The target was a HIT domain-containing protein from Pseudomonadota.

Target sequence: MTCPLCTDRAKSEIWRNGNFYLIDAEDPAFPCFLRVVSCRHVPEMSSLTSEERTELWGILNVVEEEIIKALRPHKVNLAQFGNMVPHLHWHVIARWQDDSHFPECPWGPVQRDVPADVQAERRRMTEALKPVLREALEKRFGC

Starting minibinder sequence: NIEDEIFAYLIDYNSGKRLVKKAKSLEEAKRAYEKYKRIARKAGGDYLAFIIKGLEALETERI

The predicted pose of the binder on its target:
Amino acid sequence: MTCPLCTDRAKSEIWRNGNFYLIDAEDPAFPCFLRVVSCRHVPEMSSLTSEERTELWGILNVVEEEIIKALRPHKVNLAQFGNMVPHLHWHVIARWQDDSHFPECPWGPVQRDVPADVQAERRRMTEALKPVLREALEKRFGC
Amino acid sequence: NIEDEIFAYLIDYNSGKRLVKKAKSLEEAKRAYEKYKRIARKAGGDYLAFIIKGLEALETERI
């Protein structure tokens, strides 16, 4: 088993149910960079059942809504790729106009330095958001 | 040390505005946190109050 999303219980796991789990990507450039990951090792959205896809979209909406409320970013990016790790996962990334890459995507070229205190505050707020996310997701999608 | 830094926050979920106290001690942070919770309860609405040391959230309450 060589898939890191199957075999490695992420230290950064925030929440889990029978179908999906939420982790912190722990990306140094983006203080709030989370991933919603399928528990099953499947490569694509079409590999999910209709019910699983509906649940996944609901989970993504809750995560996005809580990020917006607590962090008030300029945008939230939602993205699914899988070229490097072909196990279904969605990136959820808070974006500010002054972040290191804006308006480029997180995988694009660096645009600026972000003051350390700005990054640290956004990181602290993201850490405080994790128990809120856990509670909100458990209430709606807990088994 | 950054890991020793202690903060108390109150975030107003409706406006996005926040109160922040960089505390000299955990005791000072706890006093600010309790005050922030009273402000939130009196105002009504939707708030997040927390204490954080470094990157460890020590207390968190949605109000």

All structures and binding effects described here were predicted by computation, and none was measured in an experiment.

## Design 1: Arg18Ile + Leu55Gln

For Arg18Ile + Leu55Gln, the prediction was that binding went sharply down from that of the parent, meaning the best design so far, here the starting binder. The binder's Arg18, on strand 2, had formed a salt bridge with target Glu121 and rested against target Met125. Isoleucine kept only the Met125 contact. The binder's loop residue Leu55 had lain across the target's Arg123, Arg124 and Glu127, whereas glutamine reached only Arg123. Either loss could have been responsible, and neither swap was kept.

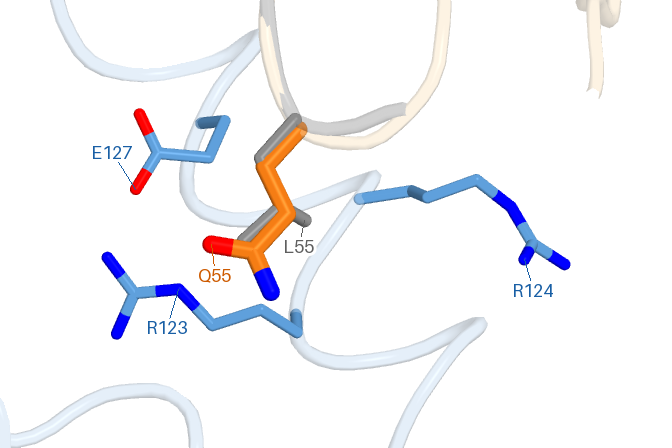
Leu55Gln is shown with the old side chain in gray, the new one in orange, and target Arg123, Arg124 and Glu127 in blue. Here and below, any dashes link polar atoms that lie close in one sampled model; the text counts only contacts that most of the models share.

## Design 2: Tyr13Ile + Arg18Tyr

Tyr13Ile + Arg18Tyr rendered the binder far less potent in predicted binding. In the parent, loop residue Tyr13 had leaned on target Lys69 and Ala70 and made a backbone hydrogen bond to target Arg72. The variant could not be placed reliably, so its contacts were unknown. A neutral tyrosine could not reproduce the salt bridge at binder position 18, but the loss of the Tyr13 ring may also have mattered. The parent stood.

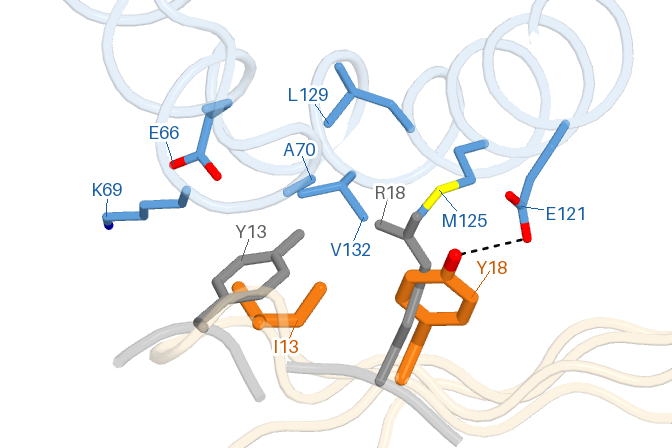
Tyr13Ile + Arg18Tyr is shown with target residues including Lys69, Ala70, Glu121 and Met125.

## Design 3: Arg18Glu + Leu55Met

Grafting Arg18Glu + Leu55Met onto the parent greatly loosened its modeled grip. The binder's Glu18 put a negative charge beside target Glu121, and binder Tyr9 lost its hydrogen bond to that same residue. The new Met55 still met target Arg123 and Arg124 but missed Glu127. Turning attraction into repulsion was a likely cause, although the swaps were not separated. Both were dropped.

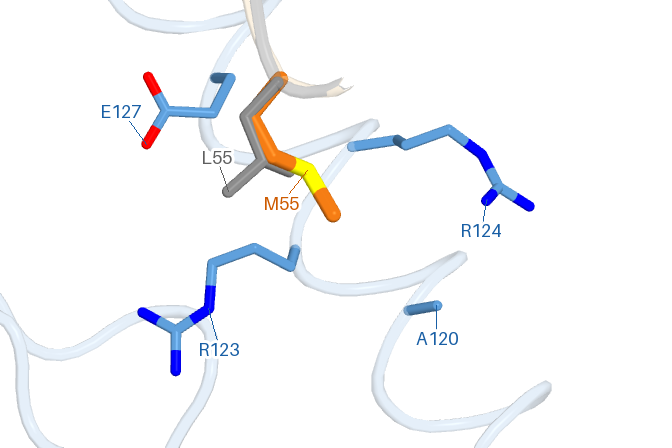
Leu55Met is shown beside target Ala120, Arg123, Arg124 and Glu127.

## Design 4: Tyr9Trp

Following Tyr9Trp, predicted binding was reduced. Tyr9, on the binder's first strand, had made hydrogen bonds to target Glu121 and Arg124. Tryptophan lay against target Glu121 and Met125 but made neither bond. A tyrosine hydroxyl can both donate and accept hydrogen bonds, and its loss apparently outweighed even a new salt bridge between binder Glu5 and target Arg124. Tyrosine was retained.

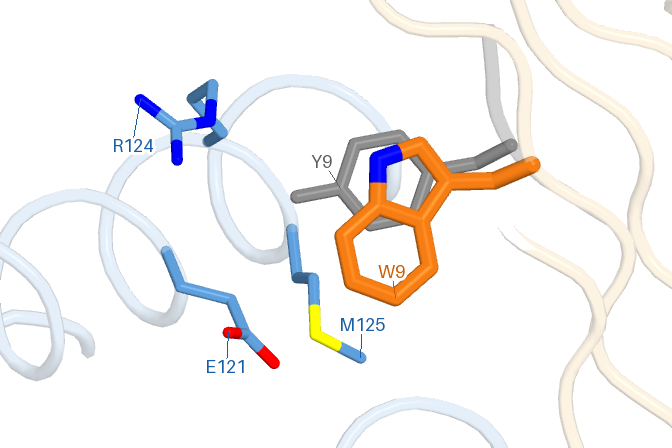
Tyr9Trp is shown with target Glu121, Arg124 and Met125.

## Design 5: Thr60Ile

It seemed from the prediction that Thr60Ile left affinity higher. On strand 4 of the binder, threonine had contacted target Pro131, and isoleucine reached target Ala128 as well. Both side chains branch at the beta carbon and suit a strand, but the larger, nonpolar isoleucine was probably a better match for alanine and proline. This design became the parent.

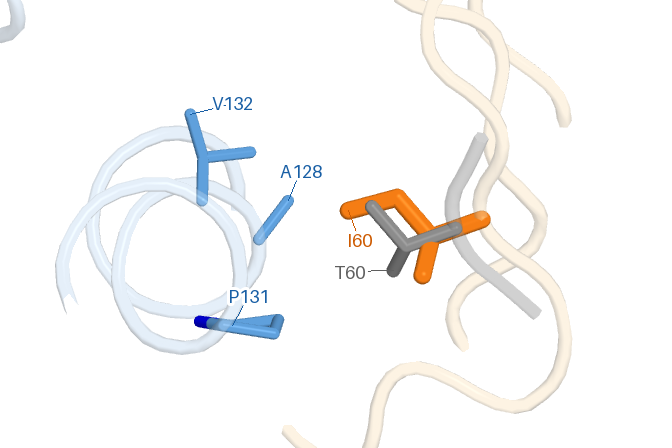
Thr60Ile is shown near target Ala128, Pro131 and Val132.

## Design 6: Ile11Leu + Tyr13Arg

Modeling suggested that, with Ile11Leu + Tyr13Arg, the binder gained affinity. Its Ile11, on strand 1, had only grazed target Lys69, Ala70 and Met125, whereas leucine settled against Ala70 and Met125. The new Arg13 formed a salt bridge with target Glu66 and lay along Lys69 despite their like charges. Meanwhile, binder Arg62 gave up its own bridge to Glu66 and its proximity to Lys69, and binder Ile60 lost touch with target Pro131.

Closer nonpolar packing, the relocated salt bridge or both could have produced the gain. The two swaps joined Thr60Ile in the new parent.

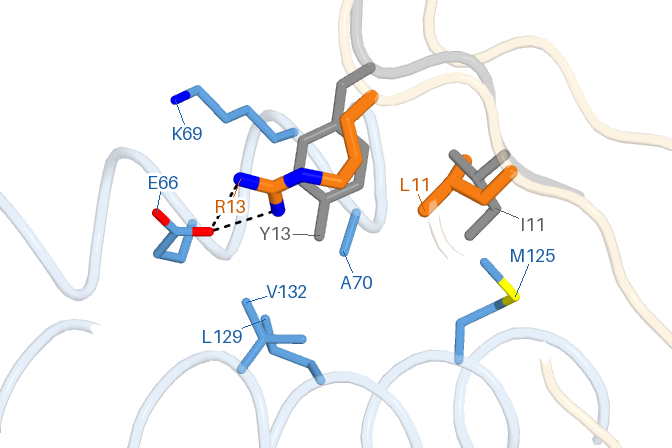
Ile11Leu + Tyr13Arg is shown with target residues including Glu66, Lys69, Ala70 and Met125.

## Design 7: Arg18Asp

The computed verdict on Arg18Asp was that binding fell steeply. No dependable structure of the complex emerged, but a short, acidic side chain could not replace arginine's salt bridge to target Glu121 and might have repelled that residue. This lone swap supported what the earlier pairs had suggested, that binder position 18 was best served by a long, positive side chain. Arg18 stayed.

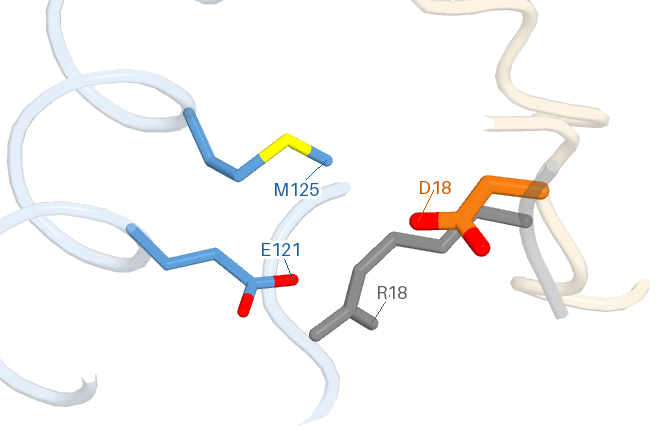
Arg18Asp is shown beside target Glu121 and Met125.

## Design 8: Phe50Met

Phe50Met made the design a much weaker binder in the prediction. Phe50, on the binder's third strand, had covered target Met125 and Ala128, and the variant's position on the target was uncertain. Since methionine is also nonpolar, hydrophobicity alone appeared insufficient, and the broad, rigid ring probably mattered. The swap was discarded.

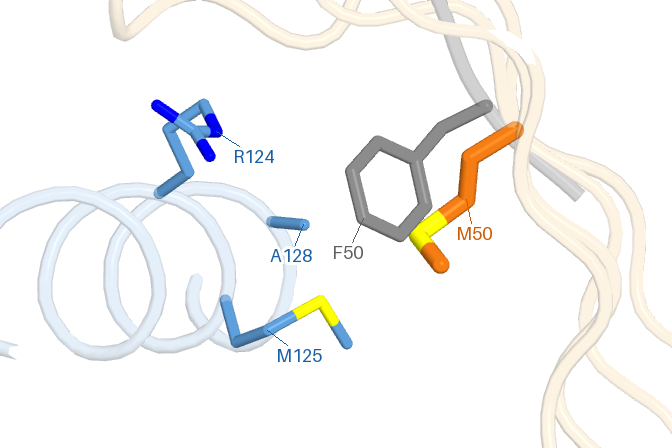
Phe50Met is shown with target Arg124, Met125 and Ala128.

## Design 9: Phe7Leu + Leu55Lys

Adding Phe7Leu + Leu55Lys to the parent severely weakened its predicted hold. On binder strand 1, Leu7 contacted target Arg124 as phenylalanine had. The new Lys55 kept target Arg123 but lost Arg124 and Glu127, much as glutamine had. Leucine may have been better suited to the hydrocarbon stems of these charged residues, though the missing ring at position 7 could have contributed. Binder Ile60 regained target Pro131, but the pair was not kept.

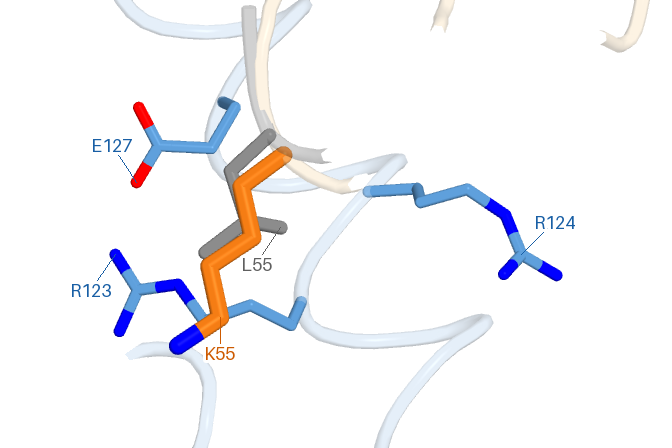
Leu55Lys is shown near target Arg123, Arg124 and Glu127.

## Design 10: Leu48Phe + Ile52His

After Leu48Phe + Ile52His, computed binding was greatly reduced. Both positions lay on binder strand 3, where Leu48 had touched target Val132 and Ile52 had touched target Arg124. Crowding by phenylalanine or the polarity of histidine might have disturbed this packing, but without a trustworthy model of the complex the cause remained open. The parent was unchanged.

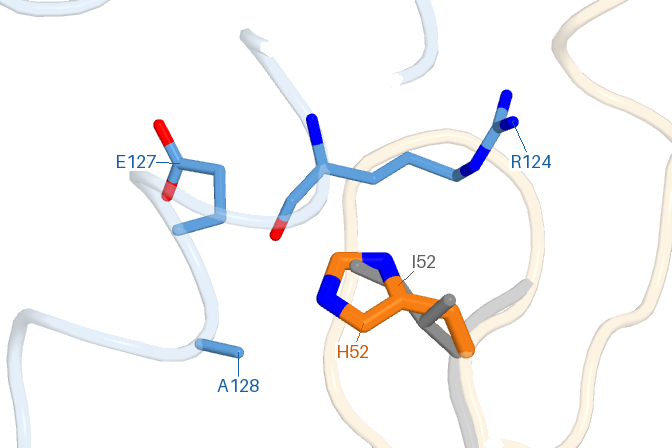
Ile52His is shown with target Arg124, Glu127 and Ala128.

## Design 11: Tyr9Lys + Arg62Ile

It appeared that Tyr9Lys + Arg62Ile left predicted affinity far lower, and the new contacts could not be assigned. In the parent, Tyr9 had hydrogen-bonded to target Glu121 and Arg124 while resting on Glu121 and Met125. Binder Arg62, on strand 4, no longer had a stable partner on the target. Suspicion therefore fell mainly on the loss of tyrosine, though the pair could not prove it. Neither swap was adopted.

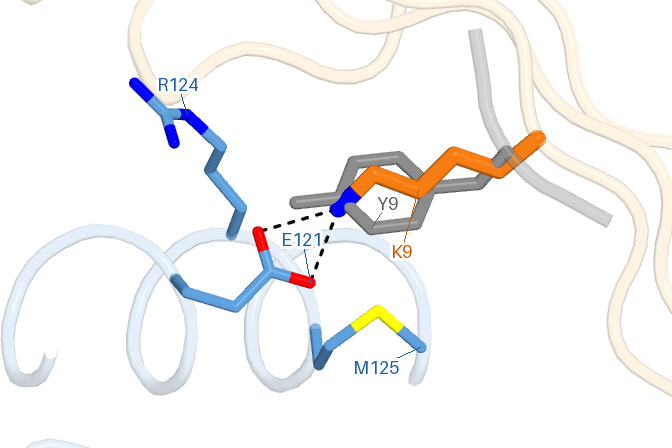
Tyr9Lys is shown beside target Glu121, Arg124 and Met125.

## Design 12: Leu11Tyr + Phe50Glu

Modeling indicated that, with Leu11Tyr + Phe50Glu, the binder lost much of its affinity and had no well-defined placement. Its Leu11 and Phe50 had both bordered target Met125, with target Ala70 and Ala128 as their other respective partners. Glutamate would have brought a charge to this nonpolar patch, and tyrosine may have been too bulky for leucine's place. The pair was set aside.

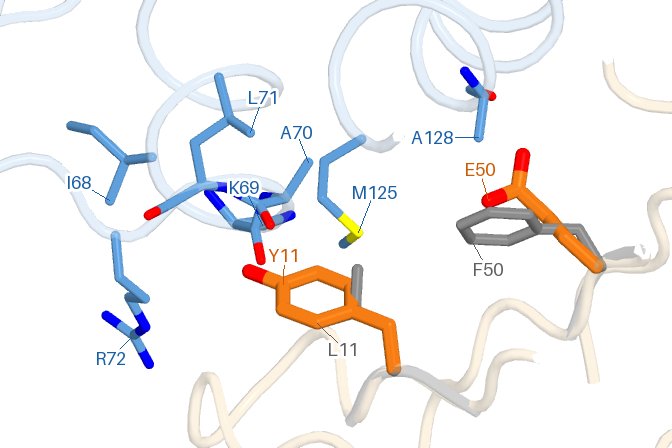
Leu11Tyr + Phe50Glu is overlaid on the earlier design's pose, with target residues including Ala70, Met125 and Ala128.

## Design 13: Phe7Tyr + Phe50Leu

For Phe7Tyr + Phe50Leu, the call was a large drop in predicted binding. One swap added a hydroxyl to the ring facing target Arg124, and the other removed the ring over target Met125 and Ala128. The resulting contacts were unresolved. The outcome fitted a need for an aromatic residue at binder position 50, although Tyr7 could not be cleared of blame. Both phenylalanines remained.

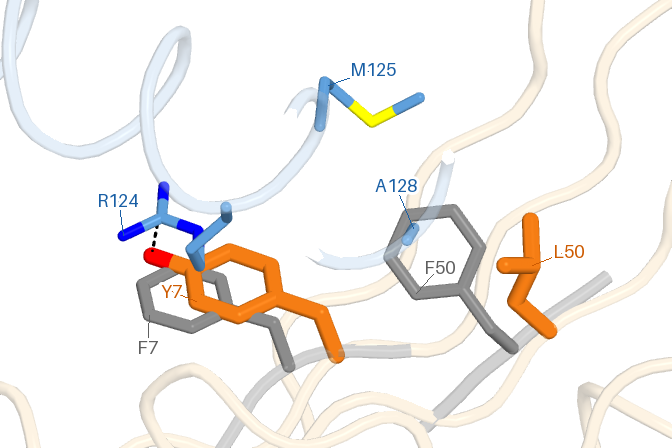
Phe7Tyr + Phe50Leu is shown with target Arg124, Met125 and Ala128.

## Design 14: Ser15Asp

Following Ser15Asp, modeled binding was essentially unaltered. Serine in this binder loop had only brushed target Arg72, and aspartate did the same, forming no salt bridge. Binder Ile60 recovered its contact with target Pro131 without evident benefit. An opposite charge at the rim apparently offered little unless it engaged its partner, and the parent was retained.

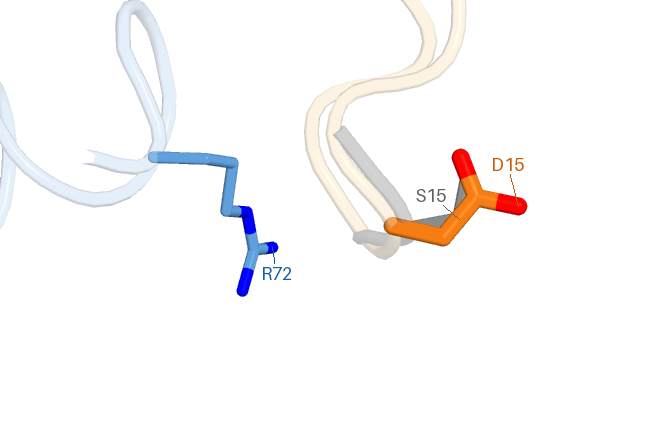
Ser15Asp is shown near target Arg72.

## Design 15: Tyr9Lys + Asn14Trp

Introducing Tyr9Lys + Asn14Trp into the parent greatly loosened its predicted grip, leaving the bound arrangement in doubt. The binder's loop residue Asn14 had made a backbone hydrogen bond to target Arg72, which a bulky tryptophan might have disturbed. However, lysine again removed the ring and hydroxyl of binder Tyr9, and that alone might have sufficed. Both swaps were rejected.

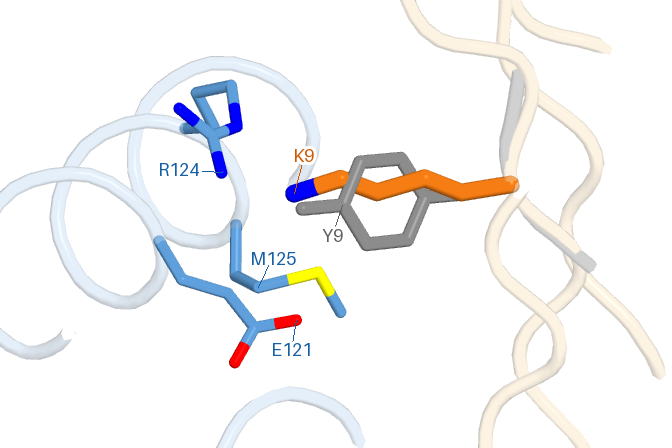
Tyr9Lys is overlaid on the earlier design's pose, with target Glu121, Arg124 and Met125.

## Design 16: Tyr9Ser

Tyr9Ser seemed to leave computed affinity much lower. The complex could not be modeled with confidence, but serine was presumably too short to carry its hydroxyl to target Glu121 and Arg124 or to cover Met125. Taken with the tryptophan variant, this suggested that binder position 9 needed the ring and the hydroxyl together. Tyr9 stayed.

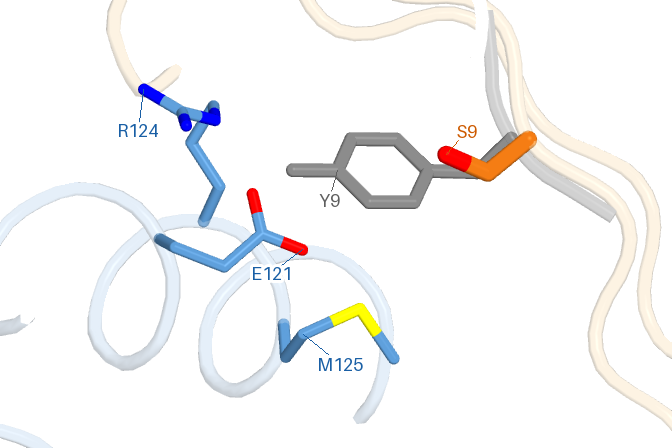
Tyr9Ser is shown with target Glu121, Arg124 and Met125.

## Design 17: Ser15Tyr + Ile52Trp

Modeling suggested that, upon Ser15Tyr + Ile52Trp, the binder lost a great deal of affinity. Both swaps added bulk, at the rim near target Arg72 and within the interface against target Arg124, respectively. Crowding at binder position 52 was plausible, but there was no reliable structure to confirm it. The parent stood.

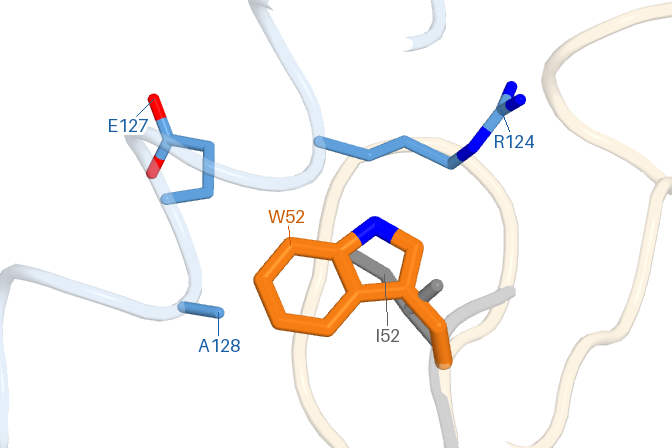
Ile52Trp is shown beside target Arg124, Glu127 and Ala128.

## Design 18: Asn14Asp + Ala57Leu

The prediction for Asn14Asp + Ala57Leu was that binding went up. Ala57, on binder strand 4, had made no lasting contact, whereas leucine reached target Glu127, Ala128 and Pro131. Binder Ile52 also gained contact with Glu127. The new Asp14 preserved the backbone hydrogen bond to target Arg72, and its charge may have complemented that arginine. The added packing was the more visible explanation, but neither swap was tested alone. Both were carried forward.

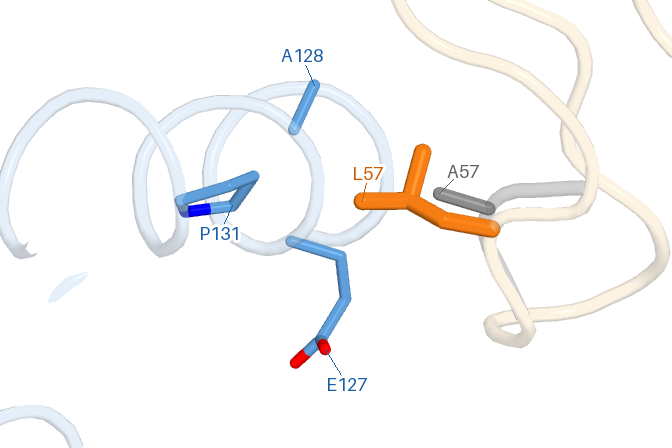
Ala57Leu is shown with target Glu127, Ala128 and Pro131.

## What the predictions favored

Design 18 was the best overall, with predicted binding far better than that of the starting binder. It carried Ile11Leu + Tyr13Arg + Asn14Asp + Ala57Leu + Thr60Ile.

Final sequence: NIEDEIFAYLLDRDSGKRLVKKAKSLEEAKRAYEKYKRIARKAGGDYLAFIIKGLELLEIERI

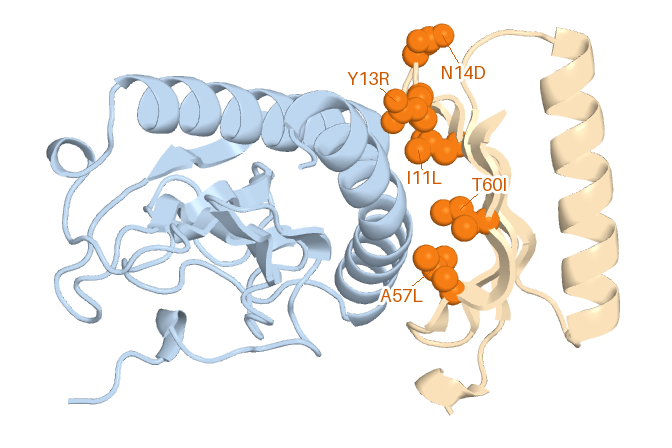
The final complex is shown with the target in pale blue, the binder in pale orange, and side chains that differ from the start as orange spheres.

The predictions favored a binder whose strands laid nonpolar side chains across the target's helices. The binder's aromatic Phe50 covered target Met125 and Ala128, while its aliphatic Leu11, Leu48, Leu57 and Ile60 together met target Ala70, Met125, Ala128, Pro131 and Val132. Binder Phe7, Ile52 and Leu55 extended this packing over the target's Arg123, Arg124 and Glu127.

The favored polar residues were a tyrosine at binder position 9 to bond with target Glu121 and Arg124, and an arginine at 18 to pair with Glu121. The best design also had an arginine at 13 opposite target Glu66, and backbone hydrogen bonds linking positions 13 and 14 to target Arg72.

Single swaps argued against an acid at binder position 18, methionine at 50, and tryptophan or serine at 9. Paired swaps warned, less conclusively, against rings at 11, 48 or 52 and against replacing Phe7 or Leu55. Every predicted gain included a medium-sized aliphatic side chain that made fuller contact with the target, while Tyr9, Arg18 and Phe50 stayed in place.